Nanobody mutations against a cyanobacterial DUF3368 domain-containing protein

Target, the DUF3368 domain-containing protein from Cyanophyceae: MPNPQVIVNTSPLLYLHQVGYLELLQRLYSQILTPPAVIEELAIGKNKGIDVPNIQAIEWISITLVKSVSLIPAIIDLGQGEAEVLALGLENPGSLLIFDDQLARRIADL

Starting nanobody (numbered sequentially, not by an antibody scheme): QVQLVESGGGSVQAGGSLRLSCAASGNVGSLHRMGWFRQGPGKEREGVASINLELDIAYYTDSVKGRFTISQDNAKNTIYLQMNSLKPEDTAMYFCAGQVSPRGSPLVPEDYDYWGRGTQVTVSS

Here is the predicted structure of the unmutated complex.
Amino acid sequence: MPNPQVIVNTSPLLYLHQVGYLELLQRLYSQILTPPAVIEELAIGKNKGIDVPNIQAIEWISITLVKSVSLIPAIIDLGQGEAEVLALGLENPGSLLIFDDQLARRIADL
Amino acid sequence: QVQLVESGGGSVQAGGSLRLSCAASGNVGSLHRMGWFRQGPGKEREGVASINLELDIAYYTDSVKGRFTISQDNAKNTIYLQMNSLKPEDTAMYFCAGQVSPRGSPLVPEDYDYWGRGTQVTVSS
């Protein structure tokens, strides 16, 4: 069985990076996608002195742009990254969406 | 109100290079992102490259990655598009665009508020 494609938000990337297990995503999943909003959220954290991953330098993470007209709903208090992850999920059916660090924490415990 | 003025278009043979410039004037402090879009004959306007002005983070459509580079000069309120290894399919009217609020994807034309008049780029084989 092929490993699933995943679309990943900011906090799982940040958490796995900080605990030193970011590369486990590469082993667990066939394709790892993240939207531009996640990159920008990490850059803001870096400017505040937070130890963040340099996602743009990681060749196995695809920075993937939403291609259609913005469909991000304004009806809920989502962060920009969460909204773009949802939009990518709608454009890439069958993808696993990883919004928070609960899964990343379980991976780190293995 | 923001005005955007493109320059640097022209004709070039395939494999050649061009550098486009876009100077912003007016309420330029309101801009969050600037970018380049293009429209070929009979085609819809498509995103080419954009840059988050505060973070200096660039995004590119797949067909231009490795060939085009967007950059900015904050002192001049100007962005550039360095276009290398040009192909006939790059032939289009190139538009500069500006976005005042962070929303949507960086290469979706409907998310941009201000537009230049465009500069023609023609690549002959």

Every structure and outcome here came from computational prediction rather than measurement in a lab.

1. P106G with L107K, both in CDR3, was predicted to bind much more weakly than the starting design. The nanobody's P106 had rested against target P36 and L65, and its L107 against the same leucine. The variant could not be placed reliably on the target. Losing two nonpolar side chains from a hydrophobic patch was a plausible cause, though their effects could not be separated.

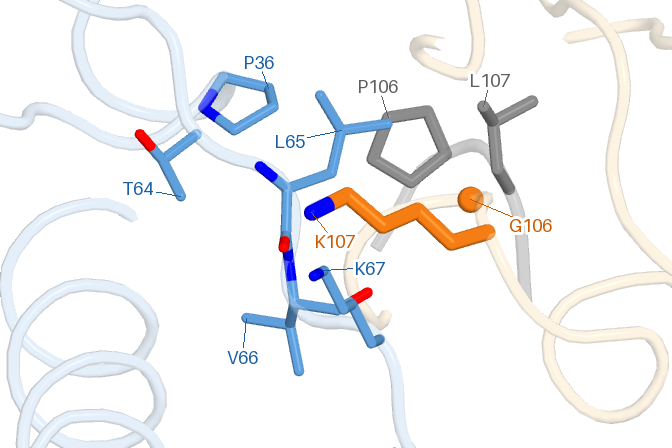
P106G and L107K laid onto the earlier design's pose near target P36 and L65, with old side chains gray, new ones orange and target residues blue. Here and below, any dashes link polar atoms that lie close in one sampled model; the description keeps to bonds found in a majority of the models.

2. G104P left predicted binding about the same. This CDR3 glycine had only grazed target I72, Q80 and E84, whereas proline packed against E84. The loop apparently accommodated the ring, but the extra contact brought no clear benefit, and the starting design was kept.

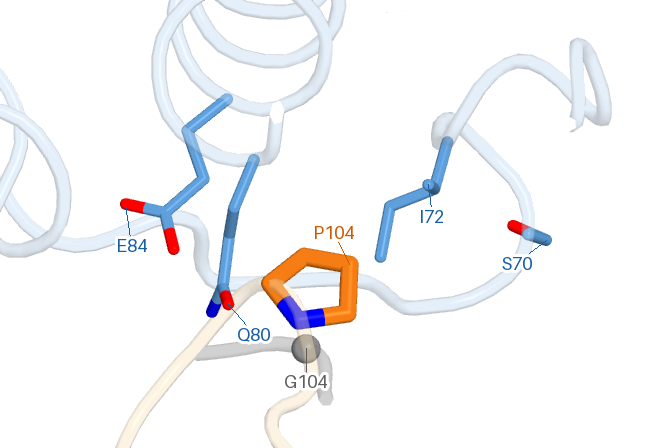
G104P with target I72, Q80 and E84.

3. R103K plus D111Y, in CDR3, was predicted to bind more tightly and became the best design so far. R103 had brushed target Q80, and lysine found no lasting partner. D111 had brushed target S70, while tyrosine lightly touched V69, L71 and I72. The nanobody's V108 also gained packing on target K67. An aromatic ring may have suited that largely hydrophobic stretch better than a carboxylate, but neither mutation was tested alone.

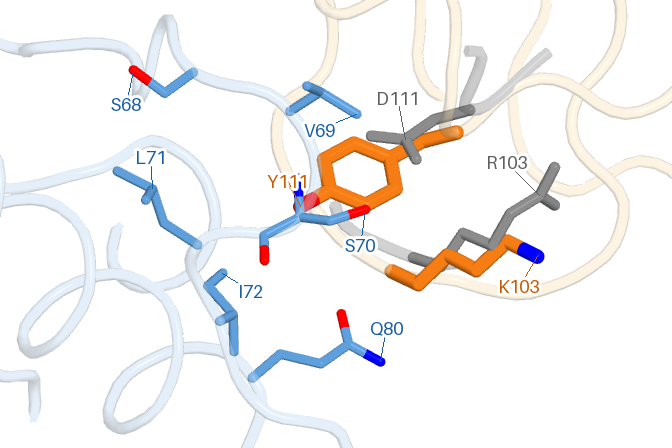
D111Y and R103K with target V69, S70, L71, I72 and Q80.

4. With Y59M in CDR2, the nanobody was predicted to bind far more weakly than the best design so far. The tyrosine had packed on target P36 and E40 while hydrogen bonding to both the P36 backbone and E40. With methionine, no dependable binding arrangement emerged. A flexible side chain with neither ring nor hydroxyl probably could not replace that combination.

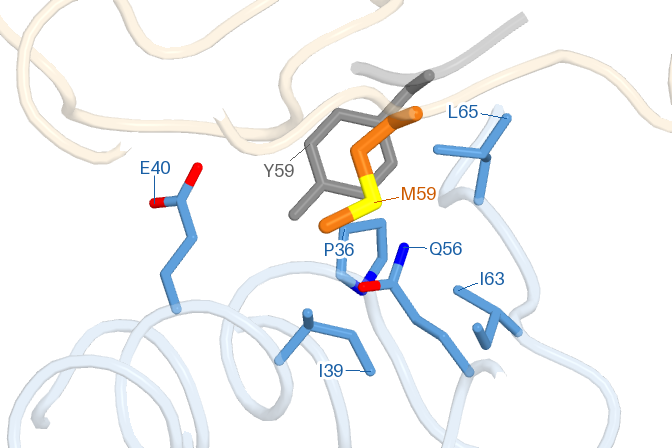
Y59M with target P36, I39, E40 and L65.

5. Combining Y59I, S105A, P106R and Y111H gave a variant predicted to bind more weakly. I59 packed on target P36 and L65 but lacked tyrosine's hydrogen bonds, and A105 lost the serine's hold on target V66. R106 kept proline's packing and added salt bridges to target E40 and E84, while H111 packed on target V69. Elsewhere, the nanobody's I57 gained packing, and its N52, L55 and V108 each lost some. The new salt bridges seemed insufficient to offset the losses, and the variant was dropped.

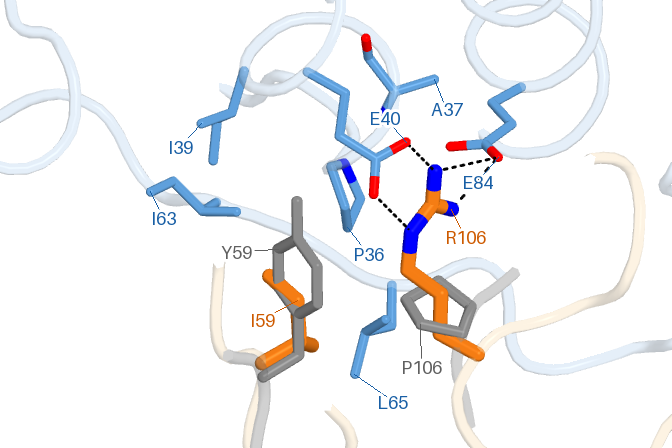
Y59I and P106R with target P36, E40, L65 and E84.

6. R33L, I57A, Y59F and G104V together were predicted to bind much more weakly, and the complex had no trustworthy model. R33 in CDR1 had formed a salt bridge with target E40, which leucine cannot make, and phenylalanine lacked Y59's hydroxyl. The nanobody's I57 and G104 had made only glancing contacts. Removing two polar partners of E40 was the likeliest explanation, though no single mutation could be blamed.

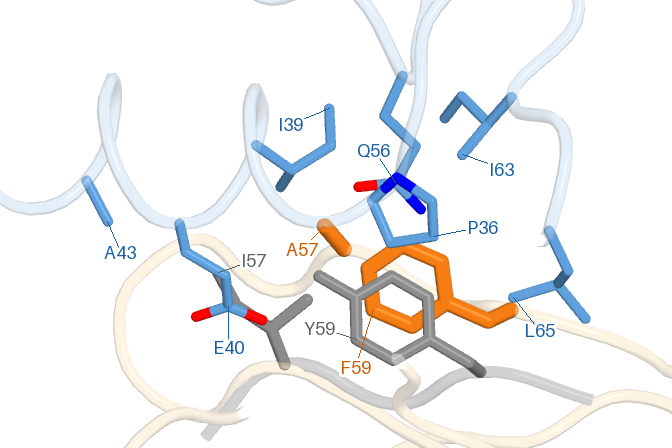
Y59F and I57A with target P36, I39, E40 and A43.

7. P106V was predicted to bind far more tightly, making it the best design so far. Valine packed on target P36 and L65, just as proline had. The difference appeared two residues along, where the nanobody's V108 gained packing on target V66 and S68. Valine may have preserved the hydrophobic contact while freeing the backbone from proline's ring, letting CDR3 settle along that target loop.

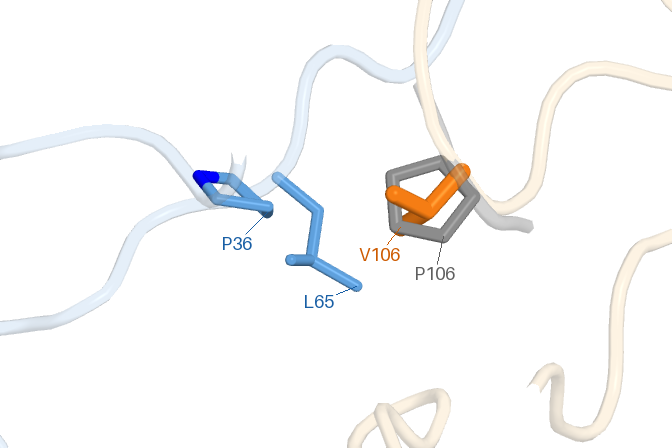
P106V with target P36 and L65.

8. Q99R, K103R, S105G and L107M, all in CDR3, produced a variant predicted to bind more tightly, and all four were carried forward. The restored R103 hydrogen bonded to the backbone of target P73, I75 and L78, where lysine had held nothing. Arginine's guanidinium group suits such a site because it can donate to several carbonyls at once. G105 gave up serine's packing on target V66, M107 took over leucine's contact with target L65, and position 99 still had no stable contact. The nanobody's Y59 gained target I63, while its V106 lost L65. R103 looked like the main contributor, but it had made no such bonds in the starting design, so the surrounding mutations probably mattered too.

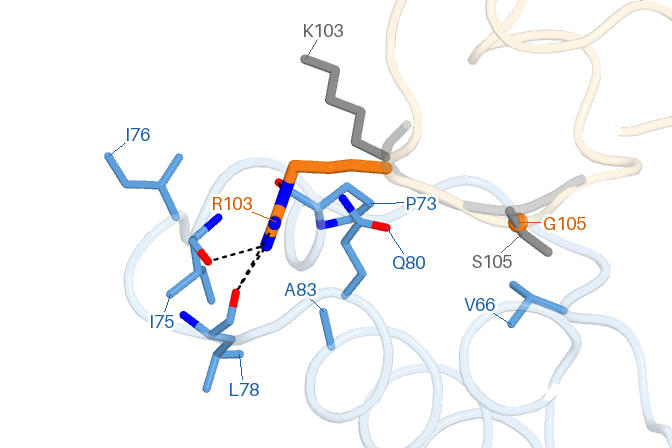
K103R and S105G with target V66, P73, I75 and L78.

9. For G104R, the prediction was much weaker binding than the best design so far. Glycine had only skimmed target P73 and E84, and arginine packed on A83 and E84. However, the neighboring R103 lost its hydrogen bonds to target P73 and I75, and the nanobody's P102 came off target Q80. The bulky side chain seemed to gain its contacts by displacing more useful ones.

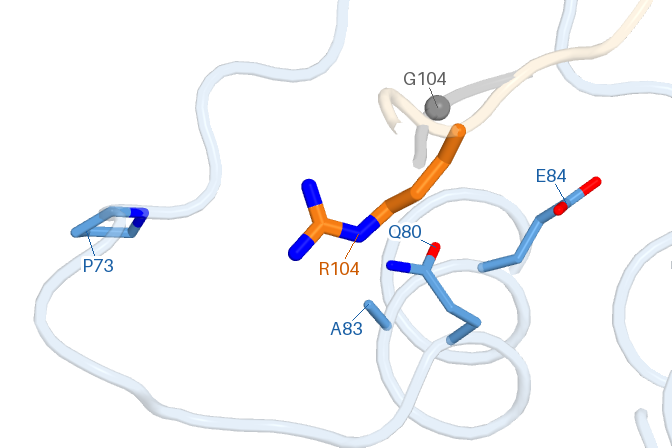
G104R with target P73, Q80, A83 and E84.

10. G104S was also predicted to bind far more weakly. Serine packed on target E84, the nanobody's G105 backbone hydrogen bonded to that glutamate, and its Y111 reached target I72. In exchange, R103 lost its bond to target P73, P102 lost target Q80, and Y59 lost target L65. Since even a small side chain did this, the loop shape supporting R103 may have depended on glycine. Proline had been tolerated here, but before R103 had those bonds to lose.

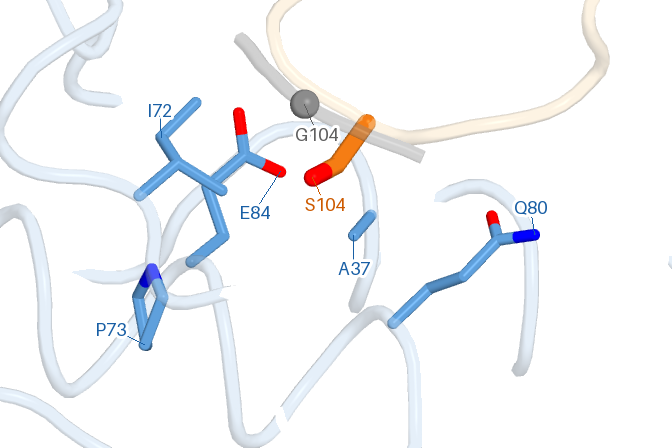
G104S with target I72, P73, Q80 and E84.

11. N52K in CDR2 led to a prediction of much weaker binding. The asparagine had both packed against target E40 and hydrogen bonded to it, and the lysine variant found no convincing pose. A positive charge beside a glutamate can look attractive, but the nanobody's R33 already supplied one. Lysine was probably too long for a spot that suited a short polar group.

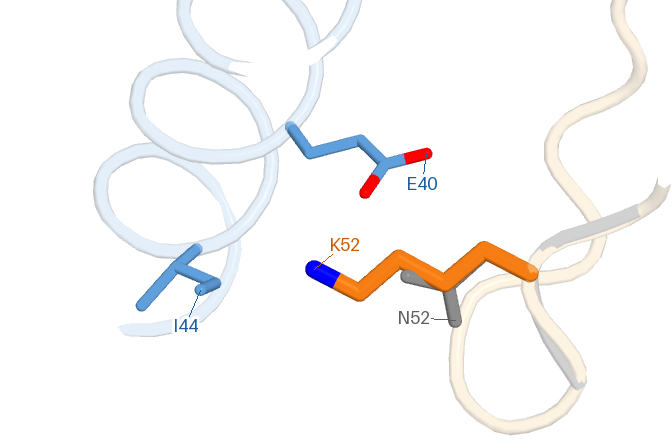
N52K laid onto the earlier design's pose beside target E40 and I44.

12. P102R made essentially no difference to predicted binding and was not kept. This CDR3 proline had packed on target Q80, which arginine only brushed, and the nanobody's Y59 lost its packing on target L65. Neither contact appeared essential in itself.

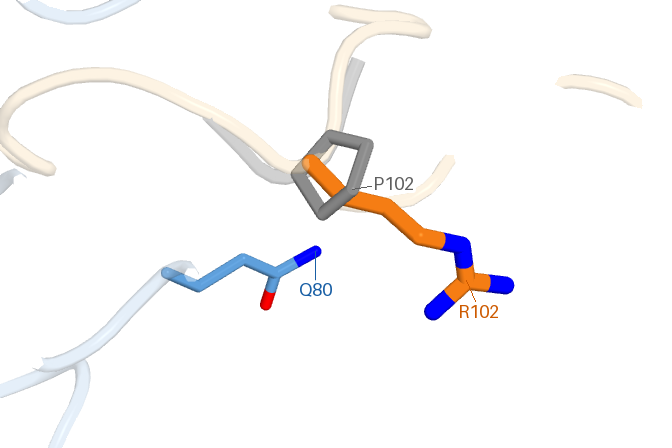
P102R with target Q80.

13. The pair R33M and N52L was predicted to bind much more weakly. The salt bridge and hydrogen bond to target E40 both disappeared, leaving M33 grazing E40 and L52 grazing target I39. The nanobody shifted, and its L55 came away from target E40, A43 and I44. Its H32, E54 and I57 made new contacts with target E40, N47 and Q56, respectively, without making up the loss. Nonpolar side chains seemed poor partners for the glutamate, although the two were only tested together.

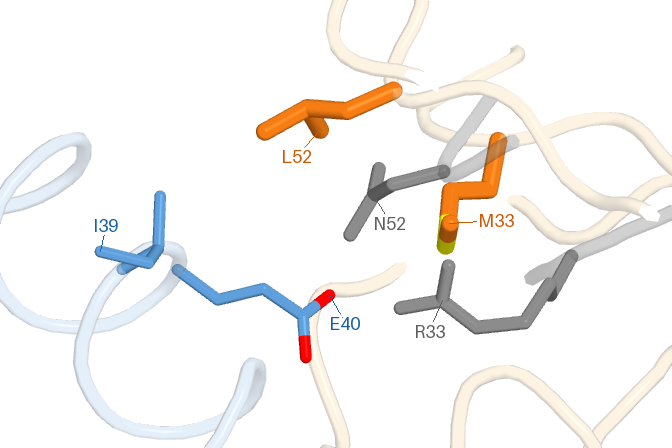
N52L and R33M with target I39 and E40.

14. Y111K was predicted to bind far more weakly. In the best design so far, this tyrosine packed on target V69 and P73 and hydrogen bonded to the backbone of target S70. Lysine made no lasting contact, and the nanobody moved, costing R103 its bonds to target P73 and I75 and Y59 its packing on target L65. The ring probably helped brace CDR3 in position.

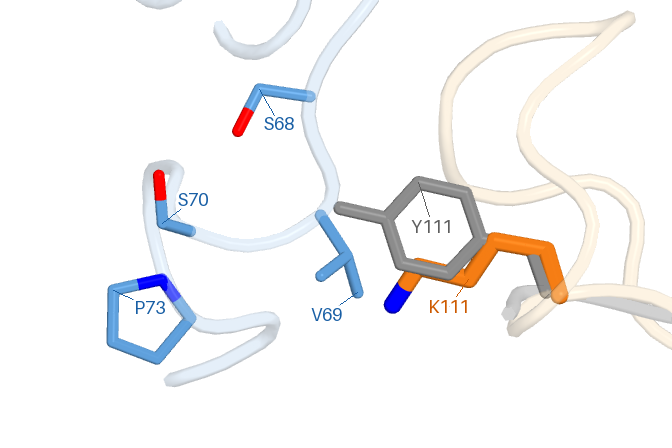
Y111K with target V69, S70 and P73.

15. With V106A, predicted binding became much weaker. Alanine still packed on target P36, as valine had, but the pose changed. The nanobody's P102 left target Q80, and its R103 lost the bonds to target P73 and I75. Valine's branched bulk may have been needed to seat the loop, which merely touching P36 did not achieve.

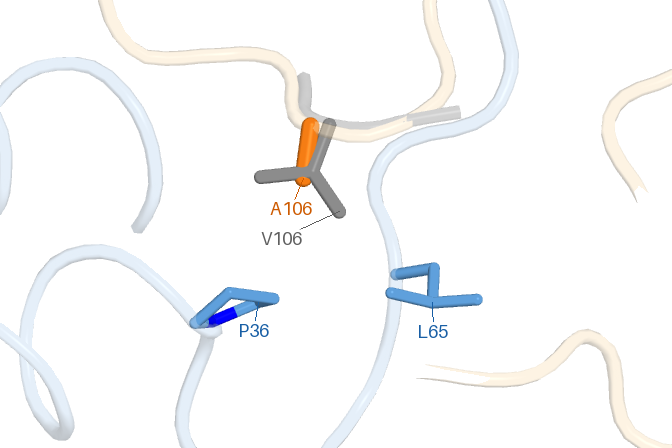
V106A with target P36 and L65.

16. Y59H was predicted to bind much more weakly. Histidine kept the packing on target P36 and a hydrogen bond to target E40, but lost the bond to the P36 backbone and the packing on E40, I63 and L65. The nanobody's I57 gained contact with target E40, while its L55 lost target A43. The smaller ring apparently lacked tyrosine's reach and hydrophobic surface.

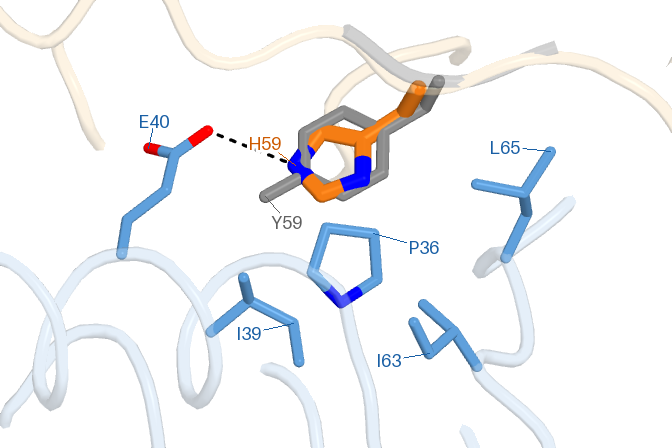
Y59H with target P36, E40, I63 and L65.

The best design overall was variant 8, predicted to bind far more tightly than the starting nanobody, with a confidently modelled interface. It differed from the start by Q99R, S105G, P106V, L107M and D111Y, position 103 having returned to arginine.

Final sequence: QVQLVESGGGSVQAGGSLRLSCAASGNVGSLHRMGWFRQGPGKEREGVASINLELDIAYYTDSVKGRFTISQDNAKNTIYLQMNSLKPEDTAMYFCAGRVSPRGGVMVPEYYDYWGRGTQVTVSS

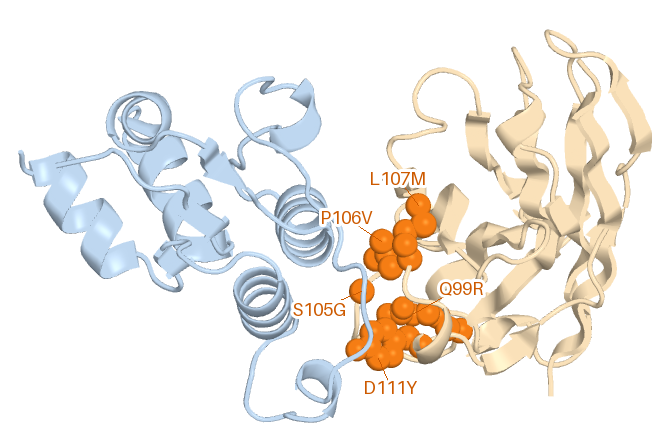
The final complex, with the target pale blue, the nanobody pale orange and side chains that differ from the start as orange spheres.

The predictions favored surrounding target E40, on its helix, with well-fitted polar partners: arginine at nanobody position 33, asparagine at 52 and tyrosine at 59, with L55 covering target A43 and I44. Y59 also reached target P36, I63 and L65, and every variant that replaced it was predicted to bind more weakly.

In CDR3, they favored valine at 106 against target P36, nonpolar side chains at 107 and 108 along target L65 to V69, and tyrosine at 111 against target V69 and P73. Arginine at 103 suited the backbone of target P73, I75 and L78, with glycine beside it at 104, while position 102 was more forgiving.

They argued against nonpolar replacements for E40's polar partners, lysine at 52 or 111, shrinking 106, and gaining contacts with target E84 at the expense of R103's hydrogen bonds.